# Fitting a Minibinder to a LytTR Family Regulator

The surface this binder covers lies where the strands of a sheet meet a helix near the end of the target chain. It offers nonpolar side chains and exposed backbone, with charged residues around the rim. The target is a LytTR family transcriptional regulator from Eisenbergiella, possibly just one domain of it.

Target sequence: MRVELKIDPACQEPCAVINAARLTPNLQAAISLLEKEGEKNVFPAQRDGKTYLIEPDAIEIIRTEGRELALYDRQKRRFLLNRPLYELEKQLGKNFVRISKSALVSIRRISHVEASFNGTMELVMKNGVEEVITRSYRQQFKQRLGV

Starting binder, a helical miniprotein of 94 residues: DKALEELRERVNNLILRLQVKILTLSEEAKDIGSKELEKLVRKLSDEARRLARRFKKASSEEQYRALLDSSSALQKQYEEVEAKVEAAEEEAAQ

This is the structural model for those sequences.
């Protein structure tokens, strides 16, 4: 792997771009170190063989899809994450709420909720993604809305 | 404009909270088994849905302020129906 470093006193924020066919454990470790250098809270996510650094404000929903953990952004673009959901929940903090065993949503990006026949609430994100607030997470969801 | 976006977010949060409250009240009315209370809560649900549709189409400060007023009115209607549900729950417990 070739690495180039340019030091420019006019540069206000360090920036790194990694071009790779896939995210490897070694690249993941390198990204984690680069995140410690930055002041921003960012999330590496993969789409079409590239790694993007996603900011929390761009995230609408993170959910398990089969064996993968998917992130959907404001434009409903799908990215893959290589971290467990509980770590993402902890890092994302108060602006996100867990709505099931498998899904975490941005509170500000919720469009509306609807009734479900099962006694659960159906949640629709502003980007159009739909999910279910399961019964065991409903009280936590209400508390985060101040209801 | 930053002020307009803050107002829009206020309206969105208020409508979302009302939707969650009304859905909860609907479950309580069903648990009581009162068709009268279920009808009252259904009317609240219909009003909340209409508010959400108006909000989706809204883009001006005037429209958002009208939605704040409509949301406040629906909140008061919710409280009236909530009180009836609570009273019915206490009677069933006796």
């Amino acid at each position: 792997m070739r690495v180039e470093l340019k030091i420019d006193p006019a540069c206000q924020e360090p920036c790194a771009v990694i071009n790779a066919a896939r995210l490897t454990p070694n690249l993941q470790a390198a990204i984690s170190l680069l995140e410690k250098e930055g002041e921003k809270n960012v999330f590496p996510a993969q789409r079409d063989g590239k790694t993007y650094l996603i900011e929390p404000d761009a995230i609408e929903i993170i959910r398990t899809e089969g064996r993968e953990l998917a992130l959907y952004d404001r434009q409903k673009r799908r990215f893959l994450l290589n971290r467990p959901l509980y770590e993402l929940e902890k890092q994302l903090g108060k602006n996100f709420v867990r709505i099931s065993k498998s899904a975490l949503v941005s509170i500000r990006r919720i469009s509306h909720v609807e009734a479900s026949f099962n006694g659960t609430m159906e949640l629709v994100m502003k980007n159009g993604v739909e999910e279910v607030i399961t019964r065991s997470y409903r009280q936590q969801f209400k508390q985060r809305l101040g209801v | 404009d930053k002020a307009l976006e803050e107002l829009r977010e206020r309206v969105n949060n208020l409508i979302l909270r009302l939707q969650v409250k009304i859905l909860t009240l609907s479950e309580e009315a069903k648990d009581i088994g009162s068709k009268e209370l279920e009808k009252l809560v259904r009317k609240l649900s219909d009003e909340a849905r209409r508010l959400a549709r108006r909000f989706k189409k809204a883009s001006s400060e005037e429209q958002y302020r009208a939605l704040l007023d409509s949301s406040s009115a629906l909140q008061k209607q919710y409280e009236e129906v909530e009180a009836k549900v609570e009273a019915a729950e206490e009677e069933a417990a006796q």

Every structure and binding outcome here comes from computation rather than experiment.

At the start, the binder's first helix lies across the target's strand residues His112 to Ala115 and Met121, and reaches its helical residues Arg138, Lys142 and Leu145. Each design makes one edit to the best binder so far, the incumbent, and is compared with it.

## The first two helices and the target's sheet

Take glutamate 38 to glutamine, on the binder's second helix, where the glutamate has no lasting contact with the target. Does this edit loosen the binder's hold?

No, the predicted hold is about the same, and the starting design remains the incumbent. The glutamine also stays clear of the target, so the charge at this position probably matters little to the interface.

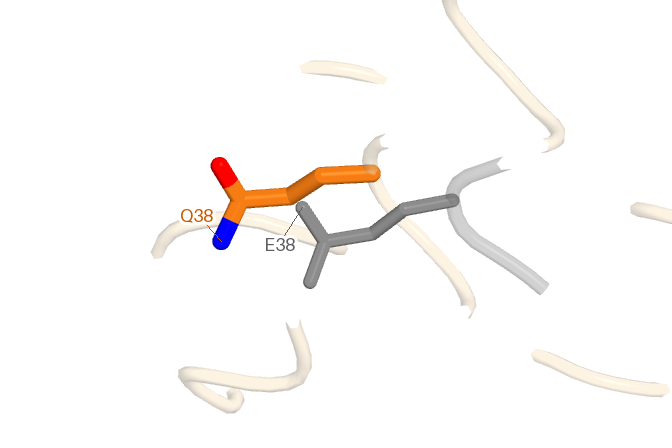
Glutamate 38 to glutamine is shown with the old side chain gray and the new one orange; target residues, blue in close-ups, are too distant to appear here. In every panel, a dashed line is a polar contact in that particular model; the description keeps to bonds found in a majority of the models.

The binder's Val20, on the first helix, rests against the target's Val113, Met121 and Lys142. Which does valine 20 to alanine give us, a stronger binder or a weaker one?

A far weaker one, by prediction, and valine stays. The alanine design cannot be placed on the target with confidence. Removing two methyl groups probably leaves a hollow where the nonpolar surfaces used to meet.

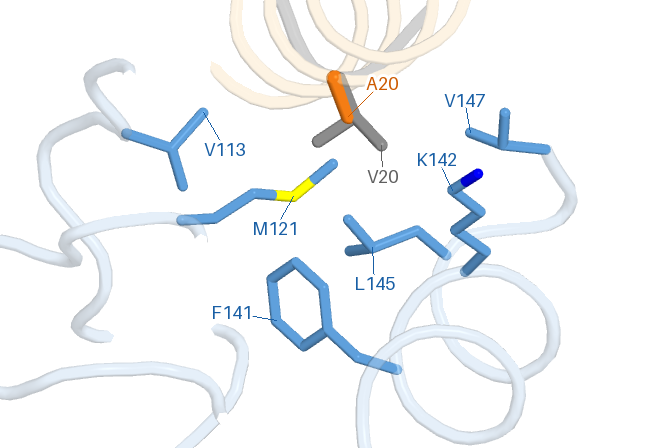
Valine 20 to alanine is laid onto the earlier design's pose, among target residues including Val113, Met121 and Lys142.

On the second helix, the binder's Ala52 makes no consistent contact. How does alanine 52 to valine compare with the incumbent?

It is predicted to outperform it by a wide margin, and becomes the new incumbent. Val52 leans against the target's His112. Elsewhere, the binder's Asn12 gains a hydrogen bond to the backbone of target Ile110, and its Gln19 settles against target Val113. The larger side chain seems to span a gap that alanine cannot, perhaps helping to seat the first helix too.

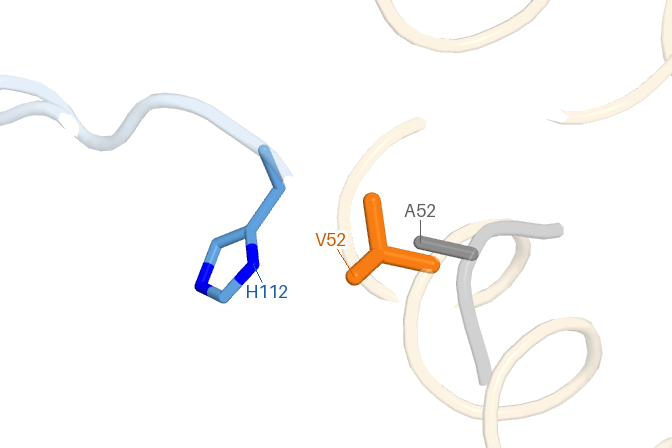
Alanine 52 to valine is shown beside the target's His112.

The binder's Leu23 covers the target's Val113, Glu114, Ala115 and Met121. Suppose we change leucine 23 to valine: what happens to binding?

Predicted binding decreases, so leucine is kept. Valine retains the other contacts but no longer reaches Val113. Both side chains are nonpolar, which suggests that length matters here, though valine's poorer fit to helices may contribute.

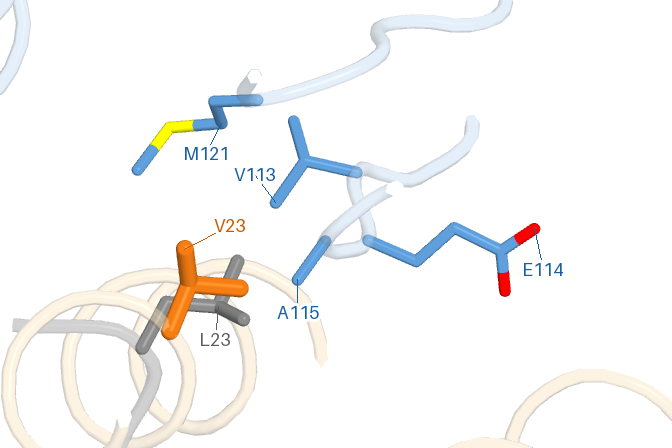
Leucine 23 to valine is shown with the target's Val113, Glu114, Ala115 and Met121.

## Along the first helix

The binder's Gln19 lies against target Val113 and forms a hydrogen bond to its backbone. Is glutamine 19 to tyrosine predicted to bind more strongly?

No, it appears to bind far more weakly, and the incumbent stands. No reliable bound arrangement emerges, so any explanation is tentative. A rigid aromatic ring probably cannot put a polar group where glutamine's amide meets the strand.

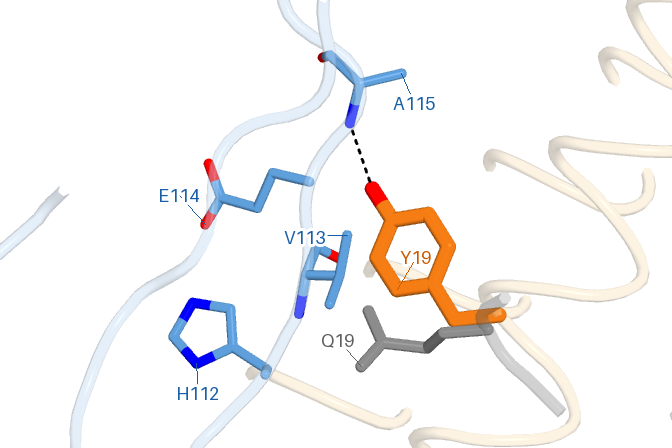
Glutamine 19 to tyrosine is shown along target residues His112 to Ala115.

Earlier in that helix, the binder's Asn13 has no stable partner on the target. Does asparagine 13 to methionine bring about stronger binding?

Yes, stronger binding is predicted, and Met13 joins Val52 in the incumbent. The methionine only grazes the target's Ile107 and Leu145. A long, flexible, nonpolar side chain may extend the edge of the hydrophobic patch, although such light contact is thin evidence for a cause.

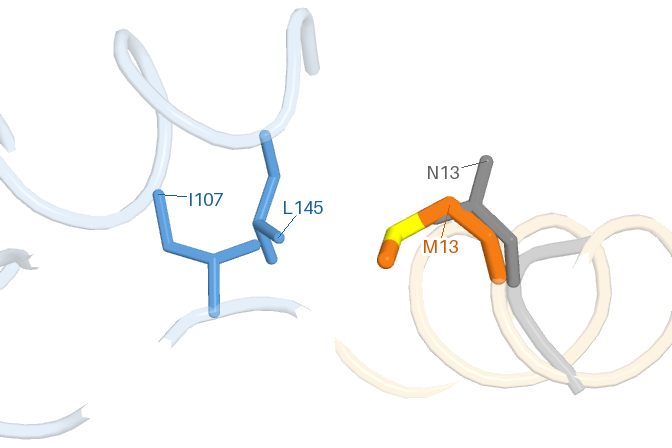
Asparagine 13 to methionine is shown near the target's Ile107 and Leu145.

With Met13 in place, the binder's Gln19 still touches target Val113 and bonds to its backbone. Does glutamine 19 to tyrosine reduce the hold in this setting?

Yes, the computed hold is greatly reduced, and glutamine stays. This time the tyrosine can be placed, and it lies against Val113 without making the hydrogen bond. Touching that residue is apparently no substitute for bonding to its backbone.

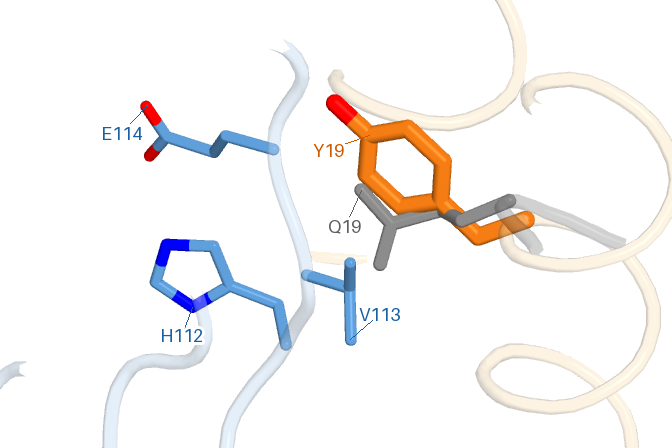
Glutamine 19 to tyrosine is shown with the target's His112, Val113 and Glu114.

## The charged rim and the third helix

The binder's Thr24 just brushes the target's Lys142. Which better describes threonine 24 to glutamate, a stronger binder than the incumbent or a weaker one?

Neither; it is predicted to bind about equally, and threonine remains. Glu24 forms salt bridges with the target's Arg138 and Lys142 and lies along the lysine, while the binder's Val20 loses its contact with that lysine. Gain and loss may cancel, and exposed salt bridges often add little because water already accommodates the charges well.

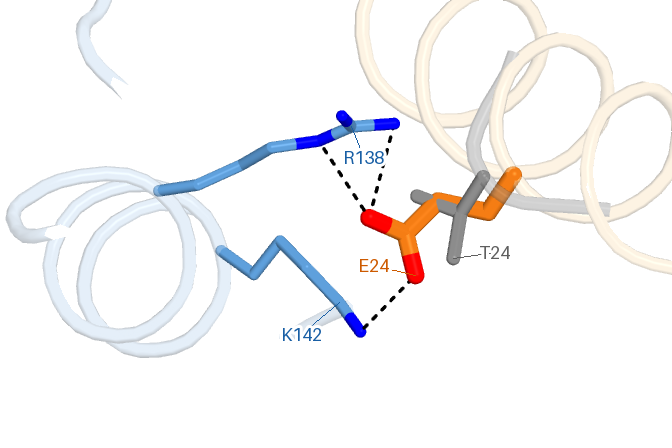
Threonine 24 to glutamate is shown with the target's Arg138 and Lys142.

On the third helix, the binder's Asp69 makes no persistent contact with the target. How should we rate aspartate 69 to lysine, which reverses its charge?

In predicted binding it roughly matches the incumbent, and it is not carried forward. The lysine finds no partner either, which probably explains the indifference. The binder's Gln19 picks up contact with target His112, without evident benefit.

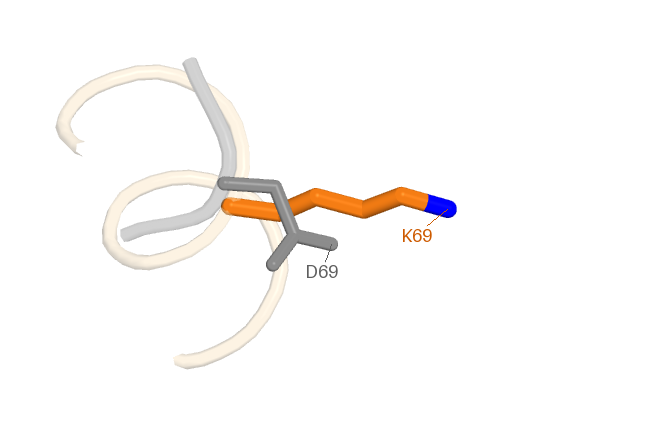
Aspartate 69 to lysine is shown with no target residue near enough to draw.

## Around the target's His112 and Val113

The binder's Leu16 sits among the target's Ile110, His112, Val113 and Leu145. If we change leucine 16 to glutamine, what happens to binding?

Modelled binding falls sharply, and leucine is retained. The design has no dependable placement on the target. Glutamine is close to leucine in size but differs in shape and polarity, and this largely nonpolar pocket probably offers its amide little in exchange for shedding water.

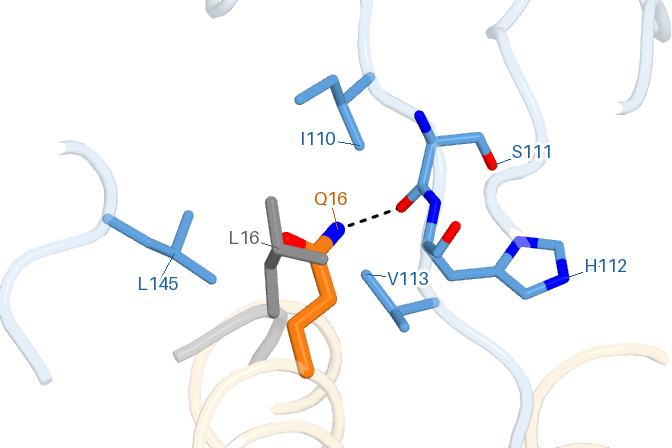
Leucine 16 to glutamine is shown amid target residues including Ile110, His112, Val113 and Leu145.

From the second helix, the binder's Lys56 makes a hydrogen bond to target His112. Is lysine 56 to serine predicted to bind more strongly?

No, it appears comparable, and the incumbent keeps its lysine. The short serine loses touch with the target, while the binder's Gln19 gains contact with His112. Either the lysine's bond is worth little or the new contact makes up for it.

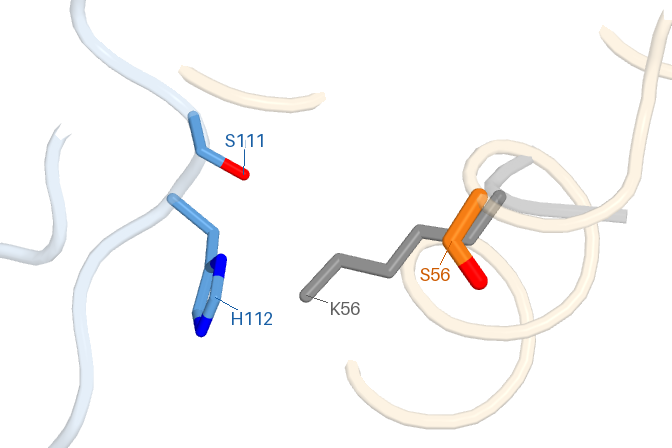
Lysine 56 to serine is shown near the target's Ser111 and His112.

Return to the binder's Gln19, resting on target Val113 and bonded to its backbone. Does glutamine 19 to lysine produce stronger binding?

No, predicted binding weakens greatly, and the edit is dropped. Lysine lies against the target's Val113 and Glu114 and forms a salt bridge with the glutamate, but the backbone hydrogen bond is gone. Even an attractive charge pair seems unable to replace it.

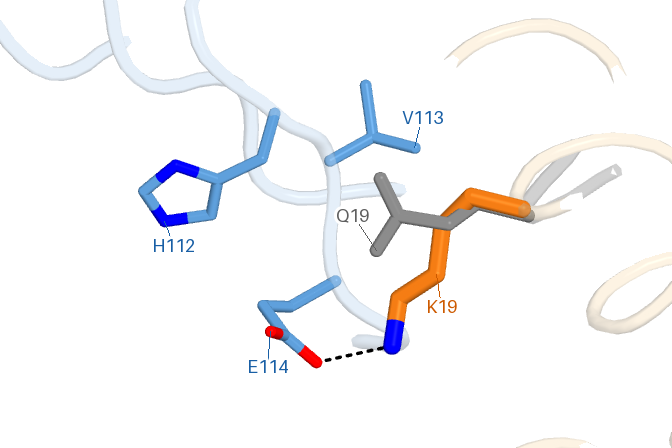
Glutamine 19 to lysine is shown beside the target's His112, Val113 and Glu114.

The binder's Val52 presses on the target's His112. How does valine 52 to glutamine measure up?

It is expected to bind about as well as the incumbent, so valine stays. Gln52 also rests on His112, suggesting that reach matters more here than a purely nonpolar side chain. Other contacts shuffle: the binder's Gln19 shifts its packing from target Val113 to His112, and its Val20 meets Val113. The binder's Thr24 gains a hydrogen bond to target Lys142, while its Lys56 loses the one to His112.

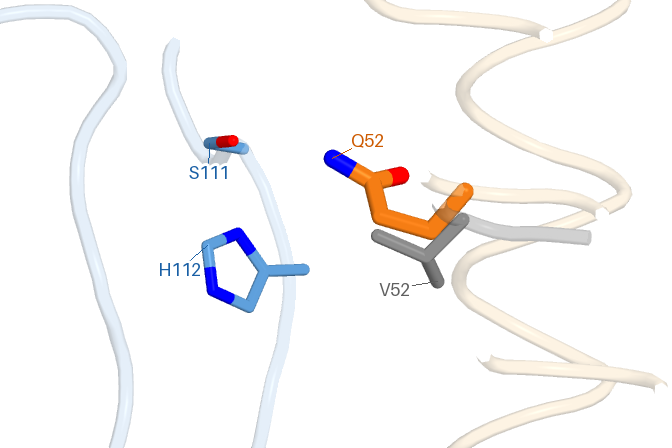
Valine 52 to glutamine is shown with the target's Ser111 and His112.

## Between the target's Leu145 and the strand

Consider leucine 16 to tyrosine, where the binder's leucine nestles against the target's Ile110, His112, Val113 and Leu145. Does this edit lessen the hold?

Yes, the predicted hold is far weaker, and the incumbent is unchanged. No trustworthy bound structure is found. Tyrosine's broad ring and hydroxyl may not fit, and together with the glutamine result this points to a pocket selective for both shape and nonpolar character.

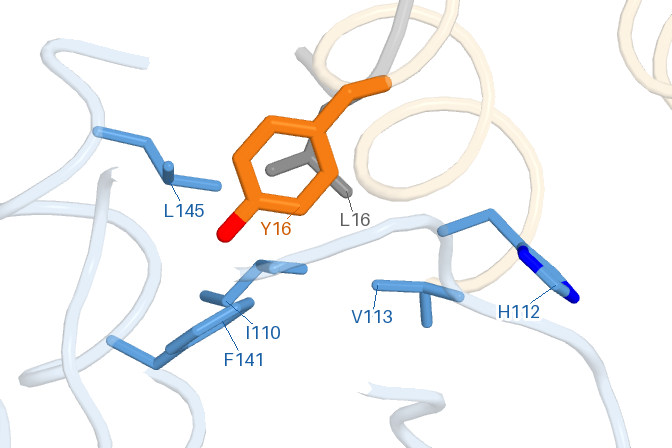
Leucine 16 to tyrosine is shown among the target's Ile110, His112, Val113, Phe141 and Leu145.

The binder's Met13 lightly touches the target's Ile107 and Leu145. Does methionine 13 to valine make a stronger binder or a weaker one?

A weaker one, as computed, so methionine stays. Valine makes no sustained contact, although the binder's Thr24 gains a hydrogen bond to target Lys142. Nonpolar character alone seems insufficient. Methionine is longer than both valine and asparagine and more at home in a helix, and either property could explain its advantage.

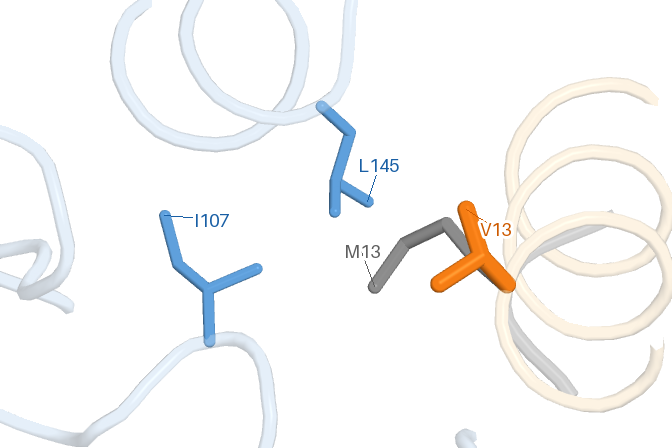
Methionine 13 to valine is shown near the target's Ile107 and Leu145.

Now take glutamine 19 to valine, at the binder position that contacts target Val113 and hydrogen-bonds to its backbone. Does stronger binding follow?

No, predicted binding drops steeply, and glutamine is kept. Valine still touches Val113, but its side chain cannot form a hydrogen bond, and the binder's Lys56 also loses its bond to target His112. Aromatic, charged and small nonpolar replacements all fare badly, with the missing backbone bond as their likeliest shared defect.

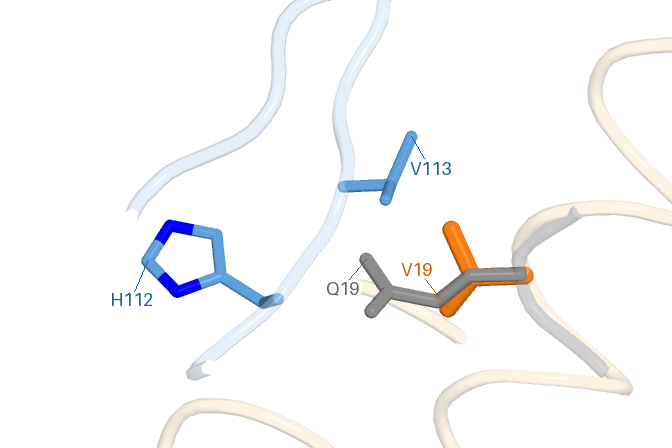
Glutamine 19 to valine is shown with the target's His112 and Val113.

## The whole interface

The best design overall carries alanine 52 to valine and asparagine 13 to methionine. It is predicted to bind far better than the start, with a confidently modelled interface.

Final sequence: DKALEELRERVNMLILRLQVKILTLSEEAKDIGSKELEKLVRKLSDEARRLVRRFKKASSEEQYRALLDSSSALQKQYEEVEAKVEAAEEEAAQ

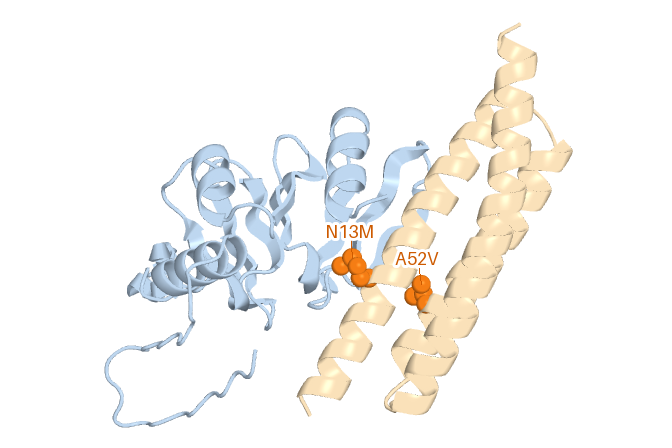
The final complex is shown with the target pale blue, the binder pale orange and the binder's changed side chains, Met13 and Val52, as orange spheres.

So what does this target want? The predictions favor a binder helix with a closely fitted aliphatic face: Leu16 in the pocket by target Ile110 and Leu145, Val20 against target Met121, and Leu23 stretching to target Val113. Beside them, they favor Gln19, whose amide bonds to the backbone of Val113. In the final model, the binder's Asn12 and Arg17 also bond to target backbone, at Ile110 and Leu145 respectively, though no edit tests them.

At the margins, the predictions favor reach: methionine at binder position 13, and at position 52 a side chain large enough to meet target His112, whether valine or glutamine. They show no clear reward for new salt bridges from binder position 24, or for the charge changes tried at 38, 56 and 69. The edits they argue against are shortening the side chain at 13, 20 or 23, putting a polar or bulky aromatic residue at 16, and trading away the backbone hydrogen bond at 19.